# Side-chain swaps in a minibinder against rRNA methyltransferase H

The target is ribosomal RNA large subunit methyltransferase H from Sulfobacillus.

Target sequence: MAQHWRLLTVGRPKDRAISQMIDEYRMRLGSWQPLDWVVAPEIGYKNGQESETLEREAKAISKHLDPTDFVILLDIDGQQVTSEFLSRQLARYQEQSLAVVFVIGGSLGVASRIRERANWRWSLSSLTLPHALAQLITVEQIYRAFSIIHHHPYHKA

Starting minibinder sequence: GREERERREREELFREELQMLAARGAEYVRDFPNALRAHAGAGGETIRMIVDEGLLHLKAVAVALSWLFRNRDLSEIVAQARRRRQ

Predicted starting complex, target first:
């Protein structure tokens, strides 16, 4: 039985079209690599209380992580990669039977202990993306990587 | 002053996000005829797969663009987070 990977997000987009698009990519992924969407509670943001918000979000994230999970953190300061590089890395993780968890923090990012927990930090862009777009683009990029791995005719490789 | 500078930063971030999404859309539009050319002579099932994949990606871009235009004020939160990390 194939290992389910997880998309662990702090909150989810309120916009139904965005959420539906994320689910469509996840459903298409299912035959290649099941990807479950796990939502940690979003804590209300208040000026001057960013550290408290980040720590509460970190506790919620950590409750969903096992010590043996391979954590890929979406982080603007992480490594930017090509779709080909991503496809090779994800194929290796699947071959190694890793329990991969993609973590997307809230609008404030994540507490430092979540960054320290990450096995790899992946940057979508040098731009600070709105939370909803970061979630959609992450799933689109994962889908694209697997379509490359599986030689979808849309891709020559 | 500060209020006007923050307004200009919000507008620049919005423009950059729009340009990024447009570039993704353009990439998918280019990929479609390239895929069809690479599979010249392929049967209808392969052609349908290529079209279905292209429409999926174009739909995703359209959804993202629609969201961005409807949510211009949320770009302020992104701009503030960007400033705090600098």
């Amino acid at each position: 039985m194939a290992q389910h990977w997880r998309l662990l997000t702090v909150g989810r987009p309120k916009d139904r079209a965005i959420s539906q698009m994320i689910d469509e990519y996840r459903m298409r992924l299912g035959s290649w690599q099941p990807l479950d969407w796990v939502v940690a509670p979003e804590i209300g943001y208040k000026n001057g209380q960013e550290s408290e918000t980040l720590e509460r979000e970190a506790k919620a994230i950590s409750k969903h992580l096992d010590p043996t999970d391979f954590v890929i953190l979406l982080d603007i300061d992480g490594q930017q990669v090509t779709s080909e590089f991503l496809s090779r890395q994800l194929a290796r993780y699947q071959e190694q039977s890793l329990a991969v968890v993609f973590v997307i923090g809230g609008s404030l990012g994540v507490a430092s202990r979540i960054r320290e927990r990450a096995n790899w930090r992946w940057s979508l862009s040098s731009l600070t993306l709105p939370h909803a777009l970061a979630q959609l683009i992450t799933v689109e990029q994962i889908y694209r990587a697997f379509s490359i791995i599986h030689h979808h005719p849309y891709h020559k490789a | 002053g500060r209020e006007e500078r923050e307004r200009r930063e919000r507008e620049e971030l919005f423009r950059e996000e729009l340009q990024m999404l447009a570039a993704r859309g353009a990439e998918y539009v280019r990929d479609f005829p390239n895929a069809l050319r690479a599979h010249a002579g392929a049967g209808g099932e392969t052609i349908r797969m290529i079209v279905d994949e292209g429409l999926l990606h174009l739909k995703a871009v359209a959804v993202a663009l629609s969201w961005l235009f409807r949510n211009r004020d949320l770009s302020e939160i992104v701009a503030q987070a960007r400033r705090r990390r600098q």

All structures, and each swap's effect on binding, are computed rather than measured.

## His57→Met and Arg82→His

In the binder's second helix, His57 hydrogen-bonds to target Tyr25 and rests against Tyr143; Arg82, in the third, has no lasting contact. Swapping them for methionine and histidine is predicted to diminish binding.

Met57 meets target Tyr154 instead, and the first helix loses polar links to target Glu140 and Arg144. The histidine ring may help seat the binder. Neither swap is kept.

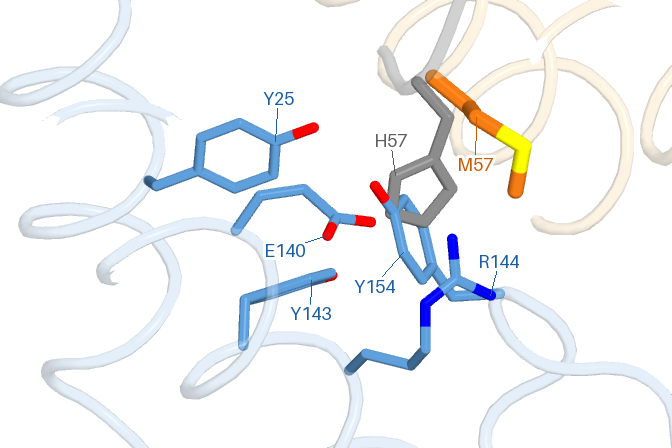
His57→Met near target Tyr25, Tyr143 and Tyr154, with the old side chain gray, the new one orange and target residues blue. Here and below, any dashes link polar atoms that lie close in one sampled model; some don't hold up in repeat predictions, and the text doesn't count them.

## Arg24→His and His39→Trp

Both swaps fall in the first helix, where Arg24 forms a salt bridge with target Glu140 and His39 hydrogen-bonds to the backbone of target Pro153. The pair is expected to hurt badly.

No reliable bound arrangement emerges, so contacts cannot show which swap is responsible.

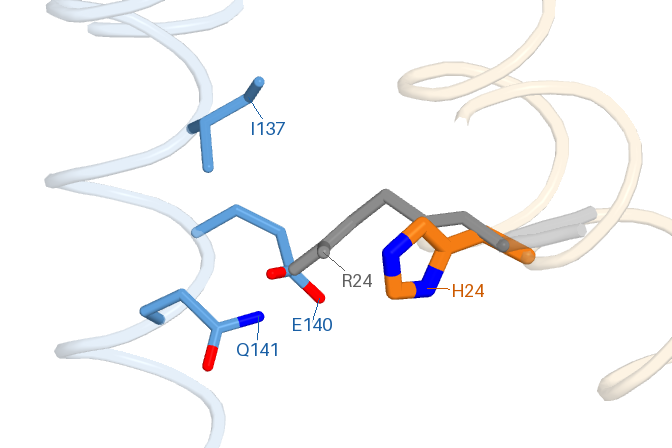
Arg24→His beside target Ile137, Glu140 and Gln141.

## Arg24→Leu and Lys59→Arg

Binder Arg24 and Lys59 pair with target Glu140 and Glu24, respectively. Leucine and arginine in their places are predicted to be tolerated, and the starting design stands.

Arg59 preserves its salt bridge, while Leu24 only grazes the target. Binder Met20 gains contact with target Leu129. The bridge to Glu140 appears dispensable.

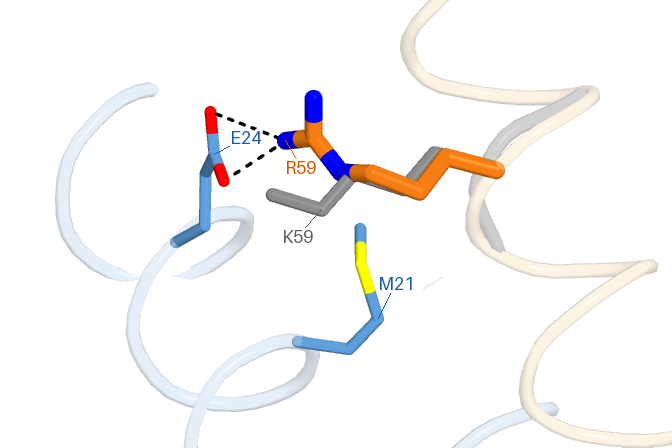
Lys59→Arg beside target Met21 and Glu24.

## Arg24→Met and Ala81→Leu

Methionine replaces the arginine paired with target Glu140, and leucine replaces a third-helix alanine that skims target Thr128. This combination is predicted to boost binding and becomes the best design so far.

Met24 lies against target Ile137, binder Met20 reaches target Leu129, and Leu81 still makes little contact. A flexible, nonpolar chain may suit Ile137, although neither swap can be credited alone.

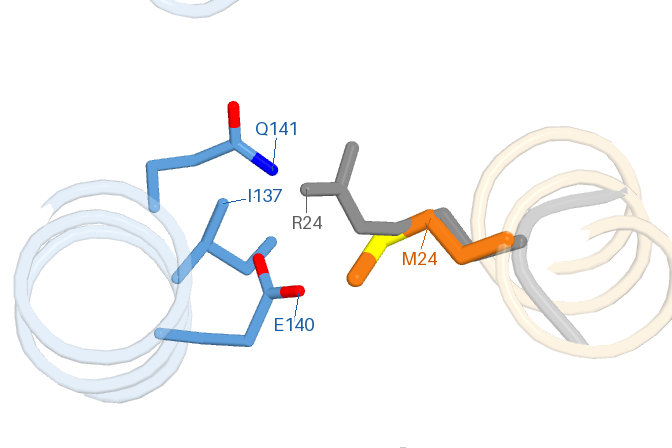
Arg24→Met near target Ile137, Glu140 and Gln141.

## Tyr28→Glu and His39→Glu

Binder Tyr28 hydrogen-bonds to target Glu140, Arg144 and Tyr154, while binder His39 holds target Pro153. Glutamate at both positions is predicted to be severely damaging.

The binder cannot be placed with confidence. Losing the tyrosine ring and bringing negative charge near Glu140 could explain this, but so could replacing His39 again.

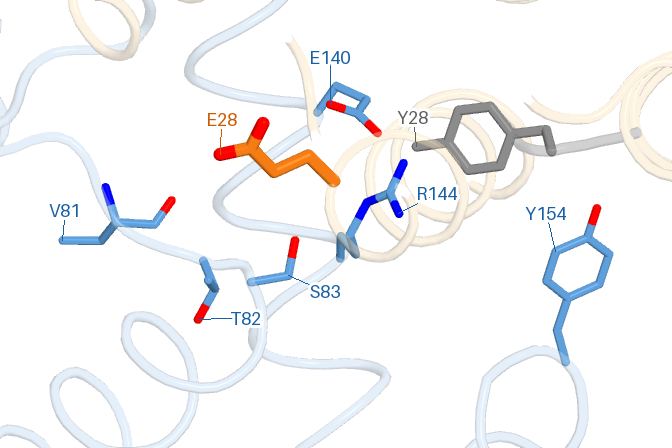
Tyr28→Glu, laid onto the earlier design's pose, near target Glu140, Arg144 and Tyr154.

## Asp31→Val and Ile77→Thr

Binder Asp31 touches target Tyr154, and Ile77 in the third helix covers target Thr128 and Pro130. Valine and threonine here are expected to hurt.

Val31 retains its contact, but Thr77 lets go of Pro130. The smaller, more polar threonine probably covers the proline ring poorly, though removing the aspartate's charge may also matter.

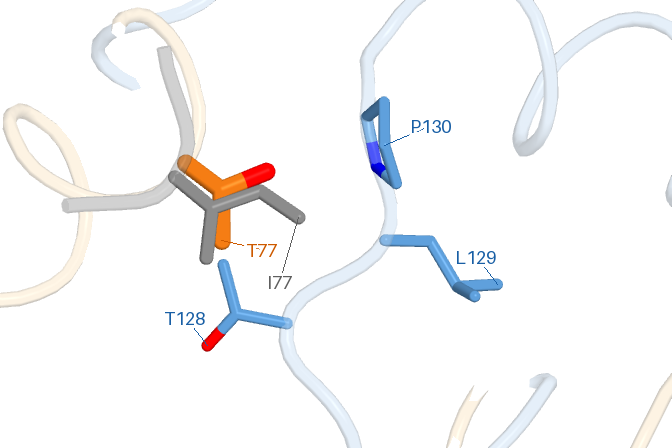
Ile77→Thr beside target Thr128, Leu129 and Pro130.

## Leu56→Trp and Ile77→His

Binder Leu56 nestles among target Met21, Glu24, Tyr25, Arg28 and Tyr143, while binder Ile77 leans on the target's Pro130 loop. Introducing tryptophan and histidine is predicted to diminish binding.

Trp56 keeps those neighbours and adds a hydrogen bond to Glu24, but His77 loses its hold. Both lost loop packing and crowding at position 56 are plausible costs.

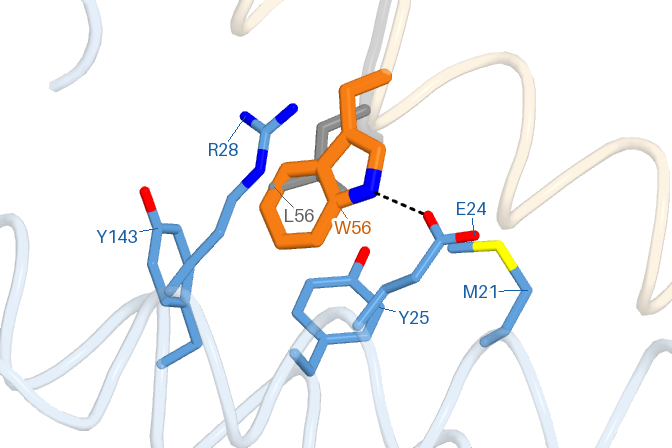
Leu56→Trp among target Met21, Glu24, Tyr25, Arg28 and Tyr143.

## Ile50→Phe and Arg83→His

In the second helix, Ile50 contacts target Pro153 and Tyr154; in the third, Arg83 bonds to target Asn47 and Glu50. The design with phenylalanine and histidine is expected to bind less well.

Phe50 finds no stable partner. His83 touches target Glu50 and Leu108 without arginine's hydrogen bond or salt bridge. Either loss could account for the decline.

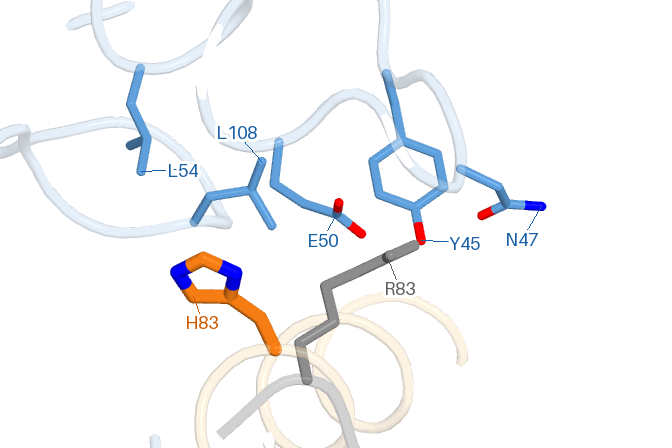
Arg83→His near target Tyr45, Asn47, Glu50 and Leu108.

## Glu16→Ile and Leu56→Tyr

Isoleucine replaces binder Glu16 against target Leu127, and tyrosine replaces binder Leu56 between target Met21 and Tyr143. Together they are predicted to diminish binding sharply.

Ile16 keeps its contact. Tyr56 hydrogen-bonds to the backbone of target Glu24 but loses Tyr143, and binder Met20 leaves Leu127. As with tryptophan, an extra hydrogen bond may not repay the strain of fitting a large ring.

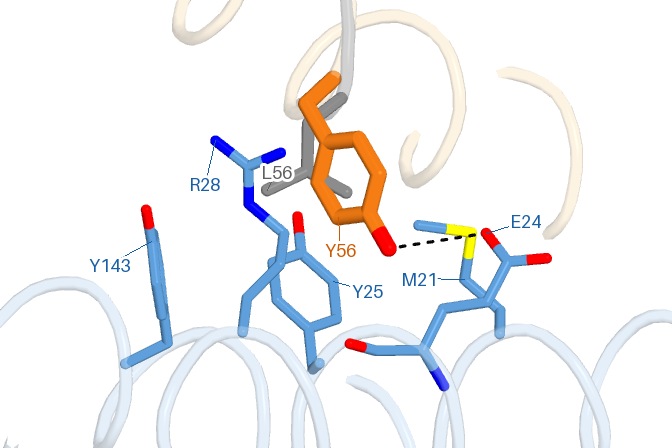
Leu56→Tyr among target Met21, Glu24, Tyr25, Arg28 and Tyr143.

## Glu17→Met and Glu53→Thr

Binder Glu17 lies along target Leu127 and Leu129, and binder Glu53 hydrogen-bonds to target Tyr143. Methionine and threonine leave predicted binding about the same and are not adopted.

Met17 shifts to target Pro130, while Thr53 hydrogen-bonds to target His152. The new contacts seem to balance the old.

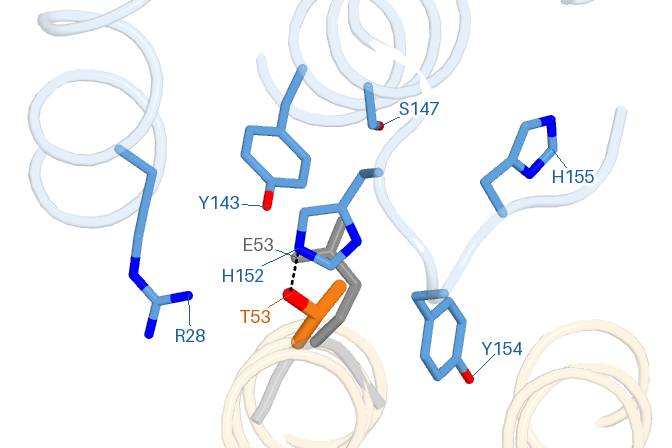
Glu53→Thr near target Tyr143, His152 and Tyr154.

## Ala38→Ile and Arg70→His

Binder Ala38 only brushes target Lys156, whereas binder Arg70 forms a salt bridge with target Asp15. Swapping in isoleucine and histidine is expected to hurt greatly.

The modelled complex is too uncertain to interpret. Shorter, mostly neutral histidine would be a weak partner for Asp15, and isoleucine might lack room.

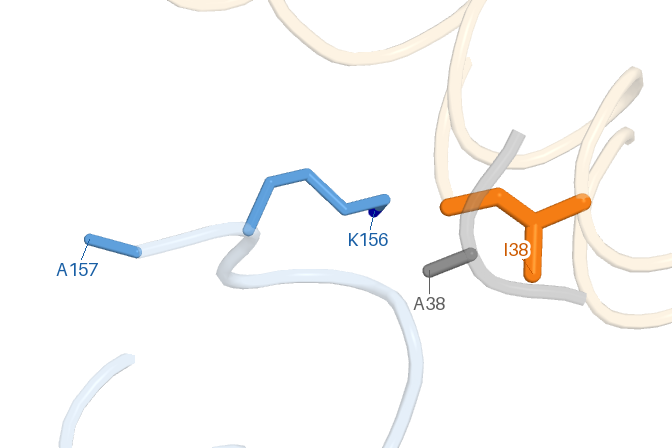
Ala38→Ile beside target Lys156 and Ala157.

## Glu17→Leu and Gly54→Phe

Leucine replaces the glutamate beside target Leu127 and Leu129, and phenylalanine replaces a second-helix glycine that scarcely reaches target Tyr154. The pair is predicted to be advantageous and joins Met24 and Leu81 in the best design so far.

Leu17 settles on target Pro130, Phe54 meets Tyr154, and binder Glu53 gains a hydrogen bond to target His152. Burying more nonpolar surface is a likely benefit, though each swap's share is unknown.

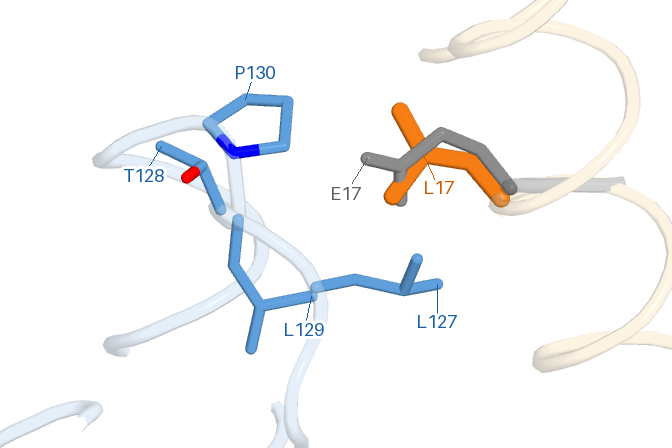
Glu17→Leu along target Leu127, Thr128, Leu129 and Pro130.

## Glu16→Leu and Glu53→Met

Binder Glu16 touches target Leu127, and binder Glu53 hydrogen-bonds to target Tyr143 and His152. Making both nonpolar is predicted to be tolerated, with no gain to carry forward.

Leu16 and Met53 retain the packing, although the hydrogen bonds at position 53 disappear. Fit may matter more than charge at these sites.

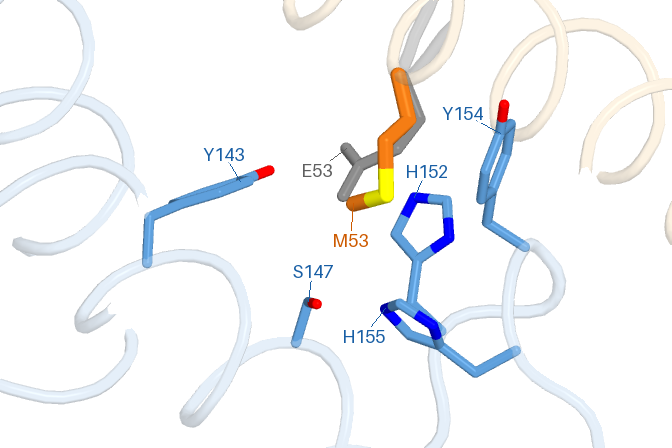
Glu53→Met near target Tyr143, His152 and Tyr154.

## Leu13→Lys and Asp31→Gly

In the first helix, Leu13 grazes target Thr128, while Asp31 pairs with target Arg144 and touches Tyr154. Lysine and glycine are expected neither to help nor to hurt, and are not kept.

Lys13 has no steady partner and Gly31 forfeits the salt bridge. A new backbone hydrogen bond between binder Phe32 and target Tyr154 may compensate.

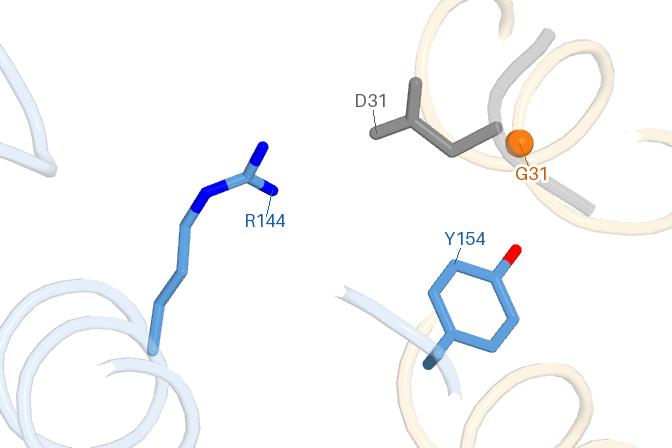
Asp31→Gly beside target Arg144 and Tyr154.

## Glu16→Met and Val63→Ile

Methionine takes binder Glu16's place against target Leu127, and isoleucine takes binder Val63's against target Ala17 and Ile18. Predicted binding hardly moves, so the best design so far stands.

Both preserve the contacts, and Ile63 also reaches target Met21. That residue is already well covered, which may limit the benefit.

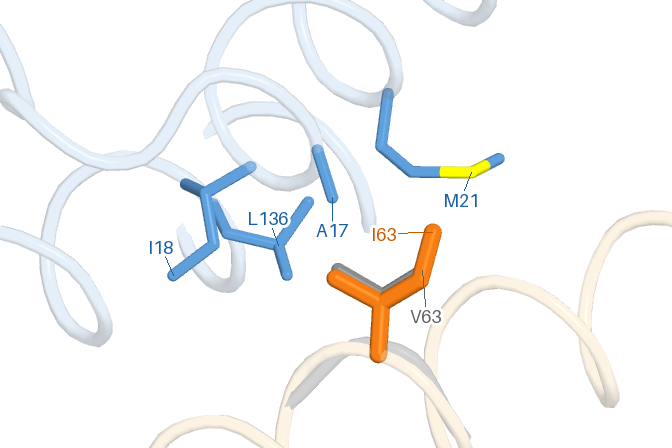
Val63→Ile near target Ala17, Ile18 and Met21.

## Glu27→Leu and Ala60→Ser

Binder Glu27 forms a salt bridge with target Arg144, and binder Ala60 sits against target Met21 and Tyr25. Leucine and serine are predicted to be tolerated but are not adopted.

Leu27 loses contact, while Ser60 adds a hydrogen bond to Tyr25. The effects may cancel, or both may be small.

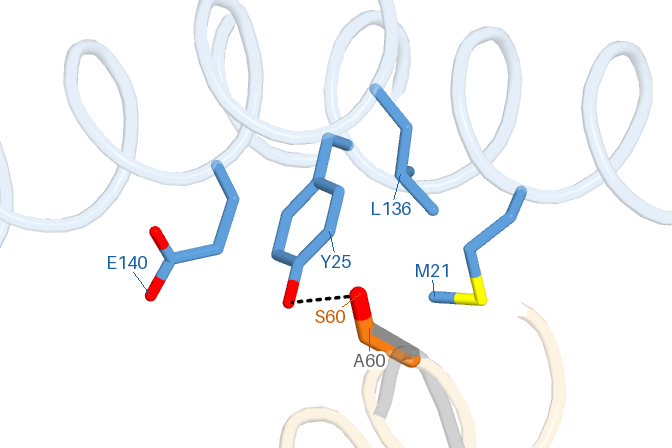
Ala60→Ser beside target Met21 and Tyr25.

## Leu17→Arg and Phe32→Glu

Charged residues replace binder Leu17, on target Pro130, and binder Phe32, on target Tyr154. This is predicted to be highly damaging.

No dependable complex results. Burying charges against these rings would probably carry a steep cost in lost hydration.

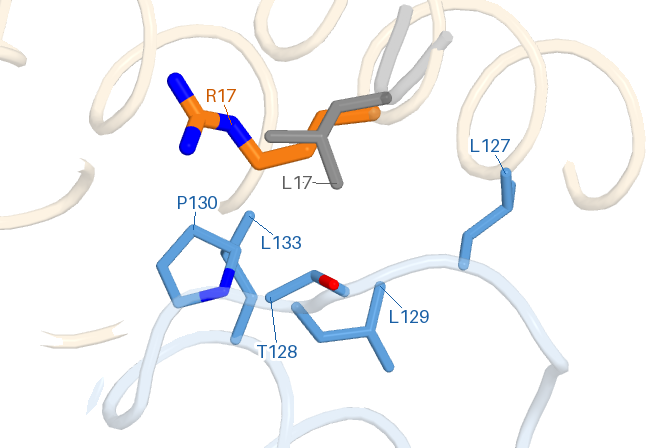
Leu17→Arg near target Leu127, Pro130 and Leu133.

## What the target wants from a binder

The best design overall carries Glu17→Leu, Arg24→Met, Gly54→Phe and Ala81→Leu. It is predicted to bind far better than the start, with a confidently modelled interface.

Final sequence: GREERERREREELFRELLQMLAAMGAEYVRDFPNALRAHAGAGGETIRMIVDEFLLHLKAVAVALSWLFRNRDLSEIVAQLRRRRQ

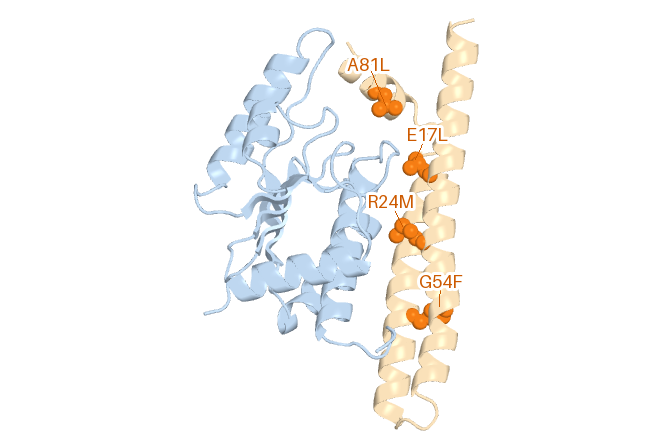
The final complex, with the target pale blue, the binder pale orange and the changed side chains as orange spheres.

The predictions favor nonpolar coverage of two target loops and the helix between them. Binder Leu17, Met20 and Ile77 cover target Leu127 to Pro130, binder Met24 meets target Ile137, and binder Phe32, Ile50 and Phe54 surround target Tyr154. At binder position 56, leucine appears preferable to a large aromatic ring.

They also favor keeping the binder's hydrogen-bonding rings, Tyr28, His39 and His57, and its Arg70 and Arg83 opposite target acids. Binder positions 13, 16, 27 and 53 are more permissive, and 59, 60 and 63 accept conservative swaps.

Because swaps come in pairs, these preferences are inferences. The predictions argue against trading ring-covering hydrophobic residues for charges, putting polar residues at binder position 77, and counting on an extra hydrogen bond to make up for lost packing.